# Mutating a nanobody against a DUF4189 domain

The target is a DUF4189 domain-containing protein from Mesorhizobium: MLCGVNNGFAENLSGKVGDKRYPVQFPMGEKDQCAKTYKQYIAVNNHAAYAQTAIAFPVEAFFCAGAVGSTKVEAEKEALKRCRSLFKRYKMTVAKNCQIYASK

The starting binder is a 121-residue nanobody: QVQLQESGGGLVQAGGSLRLSCAASGRISNVLAMGWYRQAPGKERELVATIFMNGMKLYADSVRGRFTIARDNAKNTVYLQMNSLNPEDTAVYYCNADVMVSMFGDDTQYWGQGTQVTVSS

Backbone model:
């Protein structure tokens, strides 16, 4: 039995955590809406990114967003854009700290 | 699909109070936040108050301390209690629901039809 050689074929990204830059945690644990978003990020077979704000205490606004893109970098740009757009909508200044937590 | 039904607007004297209600129905499981916006003639629509699914609340600076947003999960209804009203609060008030769709699409907002609040001096 010979192991296959990965010669730069298109990657199967479904189920991959990718480049995880920070621990992914949610204020409401696995019941948080953002836990659902992160699971969707894991599941997609696309270049993708997951962005969120940091958890703060006492409870503050906690935003997240996922996105797909034609490249990892394009997915990151879109995820950040989506995460940050929530601040404009809700006139928030405290957490202009949307960051990429994972990308693939 | 989310449907929003508003009620509670009307005419009130300065210093008075009103309570707005917004009942949500349909596919409400993906609602991120519900809240109230207002639009006075000739002005941009502005955020008044929002309540998020995690219970966090936000208020516009102009209403902080006077308005209170609350949610009744059993009735899927959000309330805006407006106290110490002044003429600058006169506007059409819109209920809003903000939903998360998917990795591939934009977030989607749903709006009520609006309810007039008029504060006389």
């Amino acid at each position: 039995m010979l192991c296959g050689v990965n010669n730069g074929f298109a990657e199967n990204l479904s189920g991959k955590v990718g480049d995880k830059r920070y621990p992914v945690q949610f204020p409401m644990g696995e019941k948080d809406q953002c836990a659902k978003t992160y699971k969707q990020y894991i599941a997609v077979n696309n270049h993708a990114a997951y962005a969120q704000t940091a958890i703060a205490f006492p409870v503050e606004a906690f935003f997240c967003a996922g996105a797909v893109g034609s490249t990892k970098v394009e997915a990151e740009k879109e995820a950040l854009k989506r995460c940050r757009s929530l601040f404009k909508r809700y006139k928030m200044t405290v957490a202009k700290n949307c960051q990429i937590y994972a990308s693939k | 699909q989310v449907q929003l039904q508003e009620s509670g607007g009307g005419l009130v004297q300065a210093g008075g109070s009103l309570r707005l209600s917004c009942a949500a129905s349909g596919r409400i499981s993906n609602v991120l936040a519900m809240g109230w916006y207002r639009q006075a003639p000739g002005k941009e629509r502005e955020l008044v108050a929002t309540i998020f699914m995690n219970g966090m609340k936000l208020y516009a600076d102009s209403v902080r301390g006077r308005f209170t947003i609350a949610r009744d999960n059993a009735k899927n209804t959000v309330y805006l209690q407006m106290n110490s009203l002044n003429p600058e609060d006169t506007a059409v008030y819109y209920c809003n629901a903000d939903v998360m769709v998917s990795m591939f699409g934009d977030d989607t907002q749903y709006w009520g039809q609006g309810t007039q609040v008029t504060v006389s001096s």

The site spans target helices bearing Q33, Q40, R82, L86, R89 and Y90, strand residues C64 to V68, and loops containing M28 and E60 to F63. Numbering is sequential along each chain, not an antibody scheme. Every structure and binding effect here is inferred by computation, not observed.

Each design mutates the template, the best binder so far, and is compared with it.

## Design 1: F52→W and L58→P

F52, in the binder's CDR2, rests against target F63 and Y90, while framework L58 touches target Y90 and M92. Per the model, the two mutations probably lower affinity.

No reliable pose emerges. Tryptophan may be too bulky, or proline may distort the strand, but the pairing hides which matters.

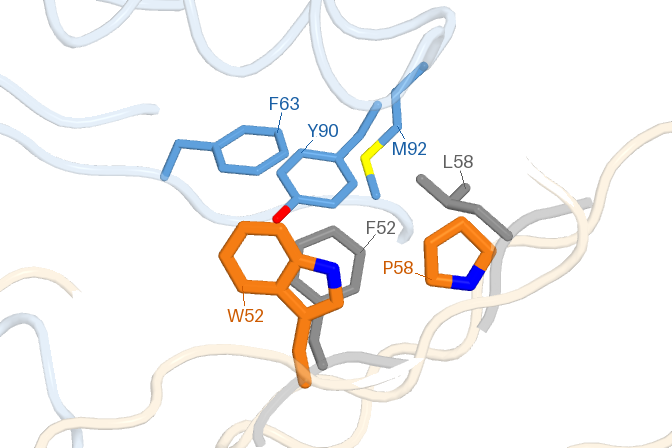
F52→W and L58→P beside target F63, Y90 and M92, with old side chains gray, new ones orange and target residues blue. Each close-up shows one of several predicted models, with close polar atoms joined by dashes; only those that persist from model to model count as bonds in the text.

## Design 2: L32→V and M56→L

L32 in CDR1 grazes target L86, and M56 in CDR2 lies against target E60, A61 and M92. This variant is predicted to bind about as well as the template.

V32 meets target Q33, which also hydrogen-bonds to binder V31's backbone, while L56 retains only target A61. Small gains and losses may cancel.

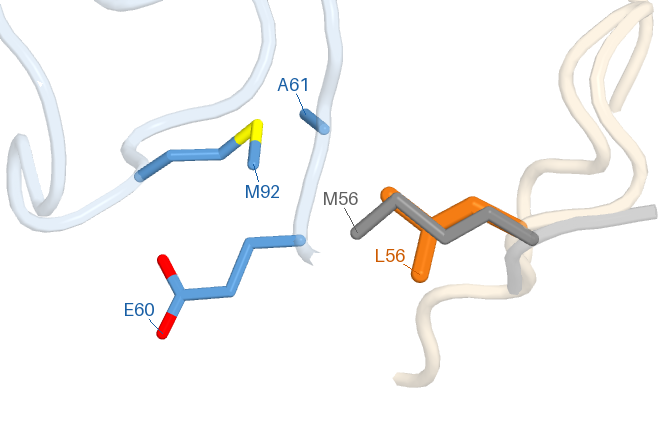
M56→L beside target E60, A61 and M92.

## Design 3: F52→N and M103→K

Binder F52 sits against target F63 and Y90. M103, in CDR3, nestles among target Q40, Y41, V44 and G66 to V68, with a backbone hydrogen bond to target R82. The prediction is a loss of affinity.

The model cannot place this binder with confidence. Both mutations bring polar groups into largely nonpolar contacts, so either could be responsible.

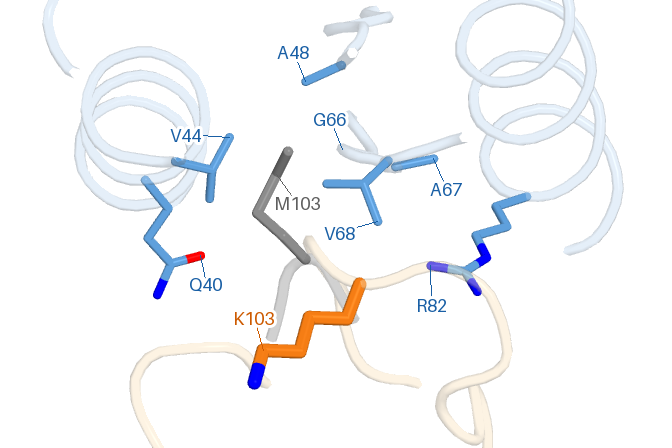
M103→K near target Q40, V44, V68 and R82.

## Design 4: M103→V and F104→P

Binder M103 occupies the patch around target V44 and A67, and neighbouring F104 touches target V44, N46 and V68. According to the model, changing both likely weakens binding.

The pose is uncertain. Valine has less reach than methionine, and proline restricts the backbone, so together they may leave CDR3 unable to settle.

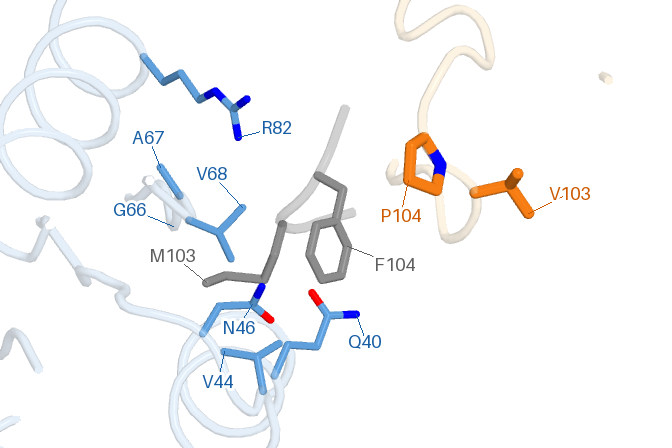
M103→V and F104→P, overlaid on the template's pose, near target Q40, V44, N46 and V68.

## Design 5: F52→Y

This mutation adds just a hydroxyl to the binder ring lying against target F63 and Y90. The variant is predicted to be a weaker binder than the template.

Again there is no dependable pose. The single change suggests that this spot has little tolerance for extra bulk or polarity.

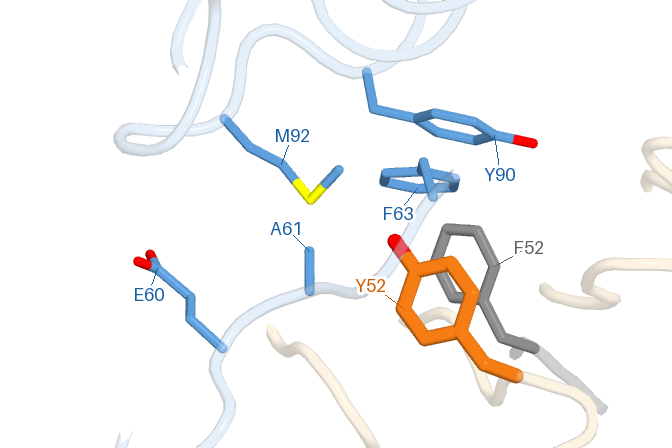
F52→Y among target A61, F63, Y90 and M92.

## Design 6: L32→H

Binder L32 makes only glancing contact with target L86. With histidine, predicted affinity stays about level.

H32 brushes target Q33, F63 and L86. Neither side chain engages closely, which probably explains the tolerance.

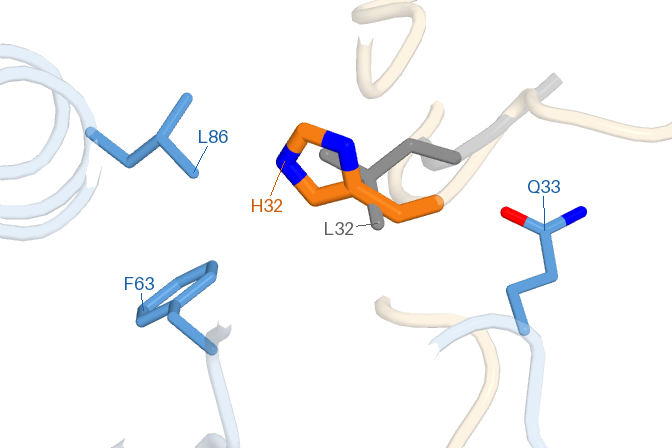
L32→H near target Q33, F63 and L86.

## Design 7: M103→L

Binder M103 lies between target Q40, Y41 and V44 and the G66 to V68 strand. Per the model, leucine probably leaves affinity unchanged.

L103 preserves those contacts and the backbone bond to target R82, while binder L32 settles against target L86. A similarly sized hydrophobe seems to do methionine's job.

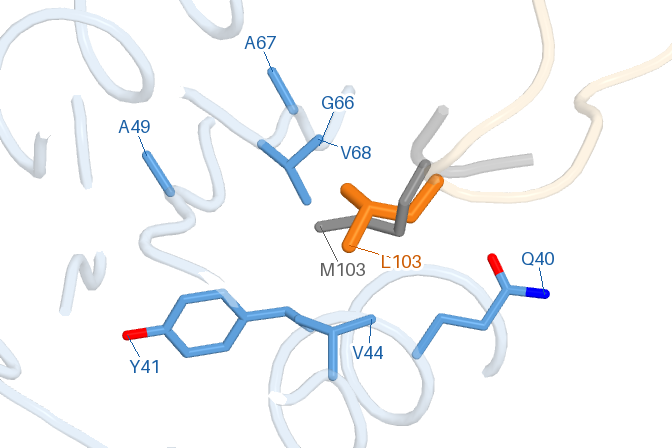
M103→L among target Q40, Y41, V44 and G66 to V68.

## Design 8: M103→N and F104→S

Together, binder M103 and F104 cover target V44 and V68. The doubly polar variant is expected to bind less well than the template.

No trustworthy pose results. Removing both hydrophobes probably leaves too little to hold CDR3 on these valines. The template is still the starting binder.

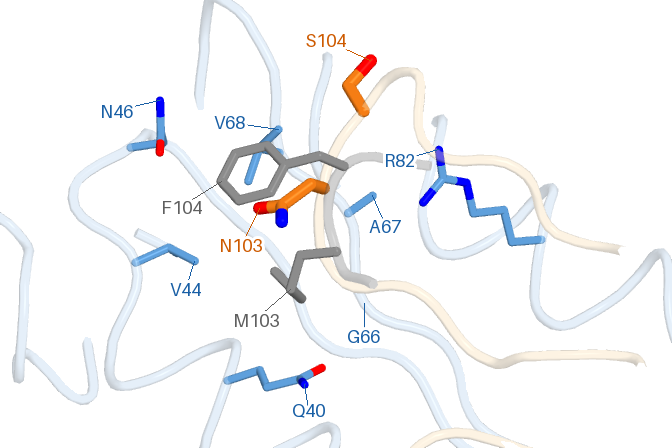
M103→N and F104→S near target Q40, V44, N46 and V68.

## Design 9: M53→Y

M53, in the binder's CDR2, has no consistent contact with the target. Tyrosine brings a predicted gain in affinity.

Y53 lies against target M28, D32 and Q33 and hydrogen-bonds to D32. Binder V31's backbone also bonds to target Q33. Tyrosine likely suits this mixed surface because its ring supplies packing and its hydroxyl can pair with a carboxylate. This design becomes the template.

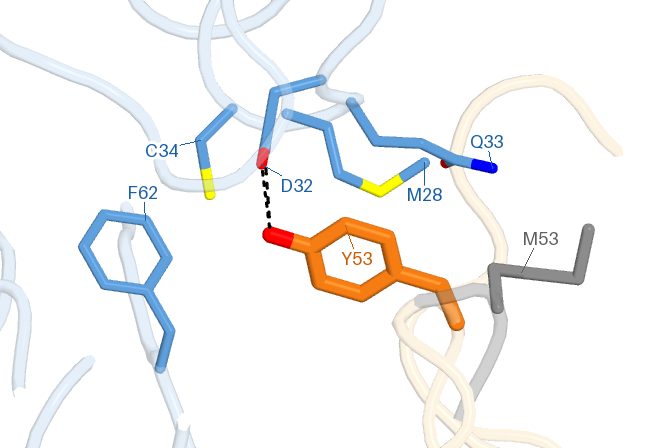
M53→Y beside target M28, D32 and Q33.

## Design 10: N54→T and F104→Y

In the template, binder N54 hydrogen-bonds to the backbone of target E60, and binder F104 touches target V44 and V68. The model indicates that these mutations probably raise affinity.

T54 trades its bond for light contact with target P27, M28, E60 and F62. Y104 keeps both valines and adds a hydrogen bond to target N46. That bond may help, but neither mutation is tested alone. Both carry forward.

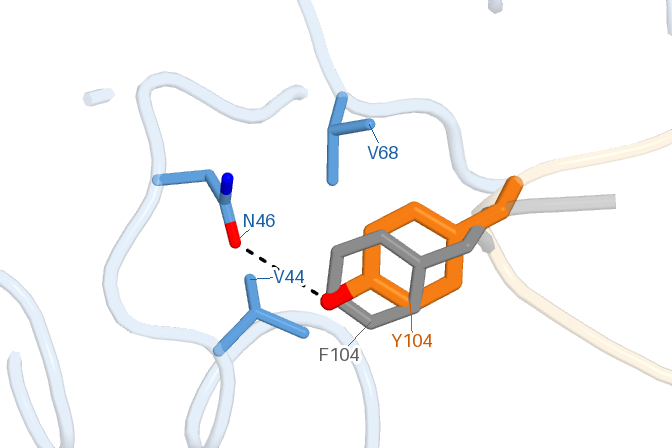
F104→Y beside target V44, N46 and V68.

## Design 11: Y104→R

Binder Y104 covers target V44 and V68 and bonds to target N46. The arginine variant is predicted to match the template.

R104 keeps a bond to N46 but loses the packing, suggesting that an aromatic ring is dispensable here.

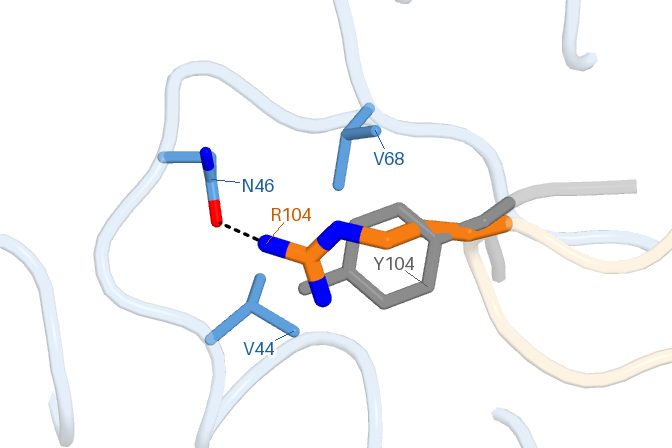
Y104→R near target V44, N46 and V68.

## Design 12: T54→S and N96→Q

Binder T54 skims target P27, M28, E60 and F62, while N96, at the base of CDR3, grazes target Y90. Predicted affinity falls.

S54 skims only M28 and E60, and Q96 still grazes Y90. Binder D98 shifts its packing from target R89 to L86, while binder F52 and M100 pick up target M92 and A65, respectively. These mixed changes do not clearly explain the loss.

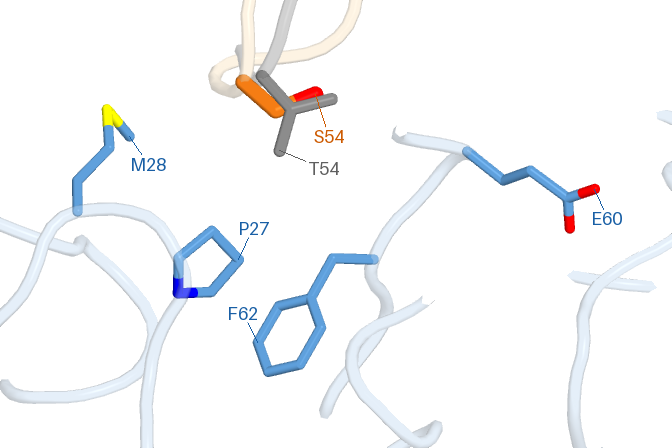
T54→S near target P27, M28, E60 and F62.

## Design 13: N96→I and D98→G

Binder N96 is only just in reach of target Y90. D98, also in CDR3, forms a salt bridge with target R89 and a hydrogen bond to Y90. Per the model, this pair probably lowers affinity sharply.

The binder has no convincing pose. Glycine removes the carboxylate behind both interactions and loosens the backbone, making it the likelier cause, although isoleucine may contribute.

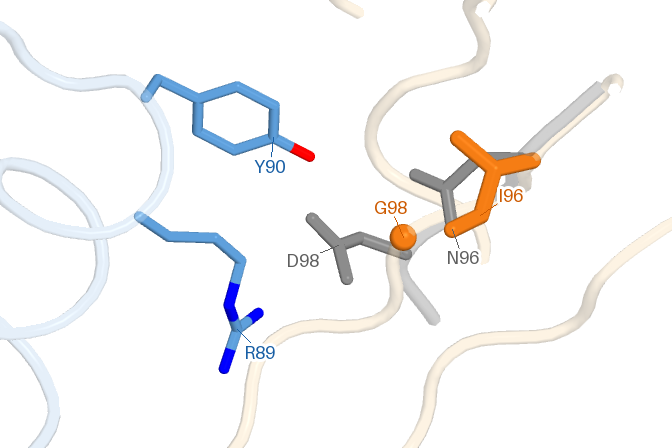
N96→I and D98→G, overlaid on the template's pose, beside target R89 and Y90.

## Design 14: M56→G and Y104→L

Binder M56 touches target E60, A61 and M92, and binder Y104 touches target V44, N46 and V68. This variant's predicted binding is no different from the template's.

G56 only brushes E60, and L104 makes no lasting contact. Binder D98 loses its packing on target R89, while binder N30 gains a backbone bond to target Q33. Neither replaced side chain appears essential.

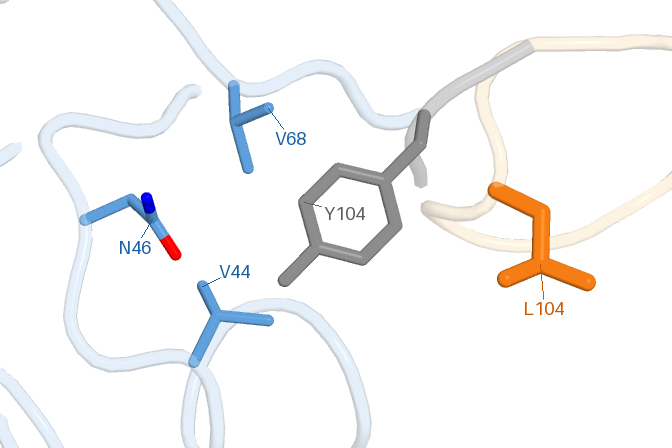
Y104→L near target V44, N46 and V68.

## Design 15: Y104→N

A small amide replaces the binder tyrosine that contacts target V44, N46 and V68. Predicted affinity holds steady.

N104 merely grazes target V68 and R82. Even the N46 bond seems optional, which cautions against crediting it for design 10.

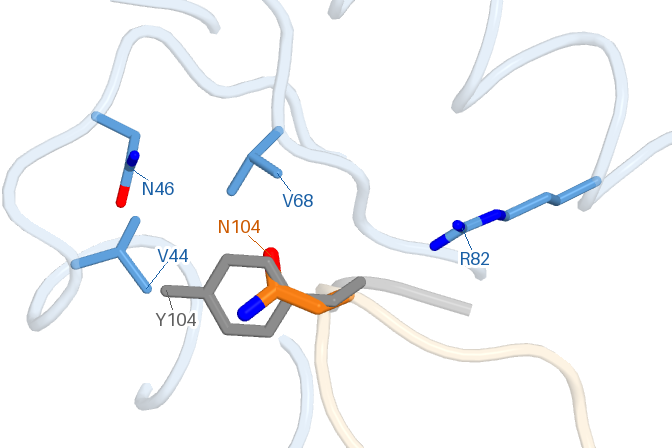
Y104→N near target V44, N46, V68 and R82.

## Design 16: S102→Y

S102, in the binder's CDR3, hydrogen-bonds to target R82 through its backbone. In the model, tyrosine probably does not alter affinity.

Y102 keeps that bond, as a backbone interaction allows, and adds packing on target Q40. The extra contact evidently contributes little.

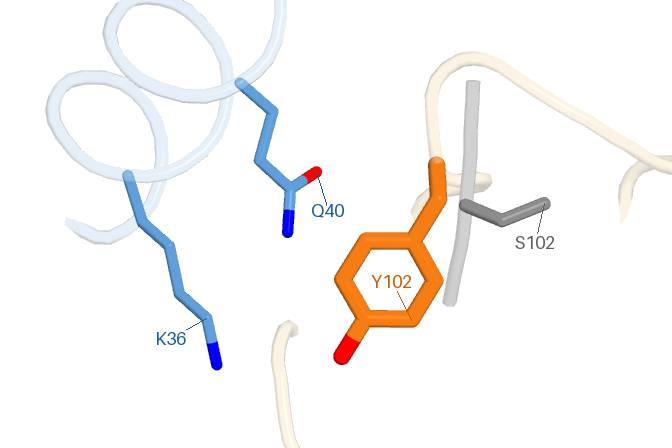
S102→Y near target K36 and Q40.

## Design 17: M103→V and D107→Y

Binder M103 fills the patch around target Y41, V44 and A67, with backbone bonds to target V68 and R82. D107, also in CDR3, lightly touches target R82, L86 and R89. The variant is predicted to bind far more strongly than the template.

CDR3 rearranges. V103 leaves the patch, keeps target Q40 and makes a backbone bond to target T37. Binder Y104 loses its bond to target N46 but reaches Q40, and Y107 rests on target L86. Binder N30 bonds to target K36, T54 packs against target P27, and V31 loses its bond to target Q33.

The new loop arrangement probably underlies the gain, though neither mutation is isolated. Valine also appeared in design 4, beside proline in an earlier template, so its effect seems to depend on context. Both mutations carry forward.

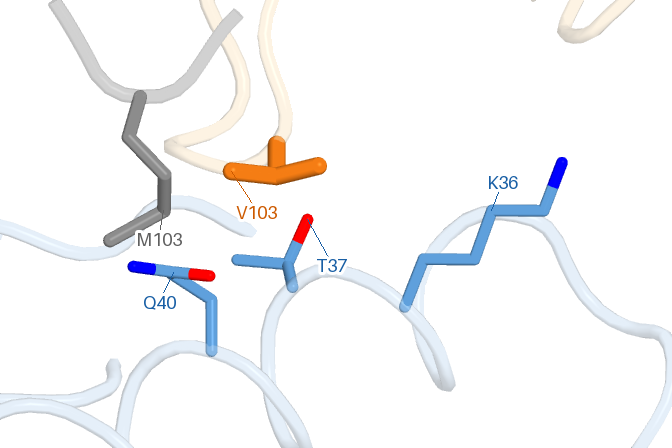
M103→V, with the previous binder overlaid on the new pose, near target K36, T37 and Q40.

## Design 18: L32→R and Y107→D

Binder L32 now rests on target F63 and L86, and binder Y107 also touches L86. The prediction is roughly equal affinity.

R32 keeps both contacts but brings its positive charge near target R89, which D107 only grazes. Binder V103's backbone bond moves from target T37 to Q40, amid other small shifts. Restoring aspartate at no clear cost hints that V103 matters more in design 17, although R32 could be compensating. The template stays.

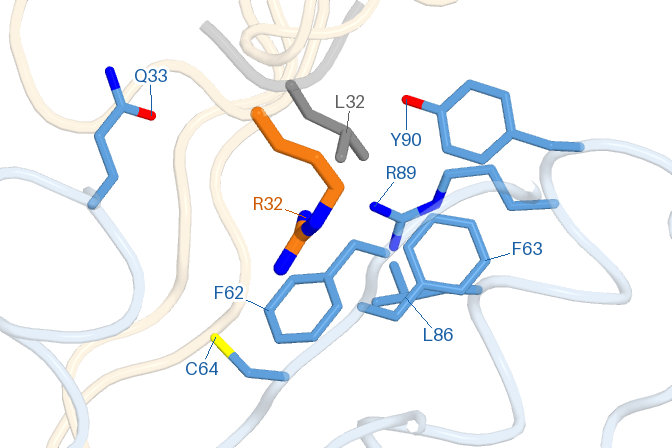
L32→R near target F63, L86 and R89.

## What this target wants

The best binder overall is design 17, which carries M53→Y, N54→T, M103→V, F104→Y and D107→Y: QVQLQESGGGLVQAGGSLRLSCAASGRISNVLAMGWYRQAPGKERELVATIFYTGMKLYADSVRGRFTIARDNAKNTVYLQMNSLNPEDTAVYYCNADVMVSVYGDYTQYWGQGTQVTVSS

Its pose is modelled with confidence, and its predicted binding far exceeds the starting binder's.

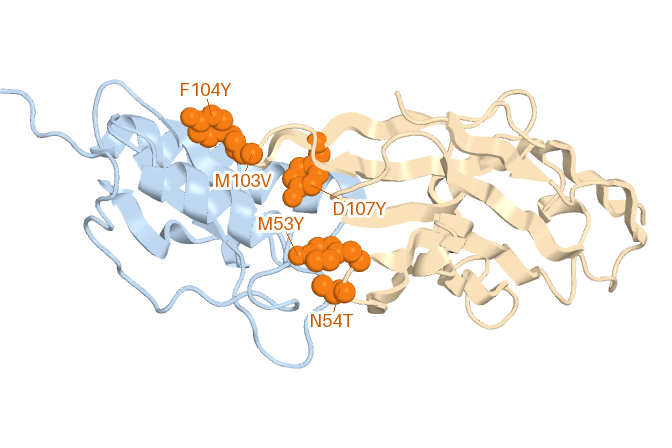
The final complex, with the target pale blue, the binder pale orange and side chains that differ from the start as orange spheres.

The predictions favor phenylalanine at binder position 52, against target A61, F63 and Y90, and tyrosine at 53, packing on target M28 and Q33 and bonding to D32. They also favor keeping aspartate at 98 for target R89 and Y90, though it was changed only together with N96. Threonine at 54 comes with a paired gain.

In CDR3, the preferred arrangement has binder V103 against target Q40, Y104's backbone bonded to target G66, and D106 forming a salt bridge with target R82. Binder Y107 covers target L86 but may be replaceable. Positions 32, 56, 102 and 104 tolerate varied side chains in the templates tested.

The predictions argue against enlarging F52 or making it polar. Polar residues at 103, proline at 58 or 104, glycine at 98 and substitutions at 96 are also best avoided, although each appears only in a double mutant.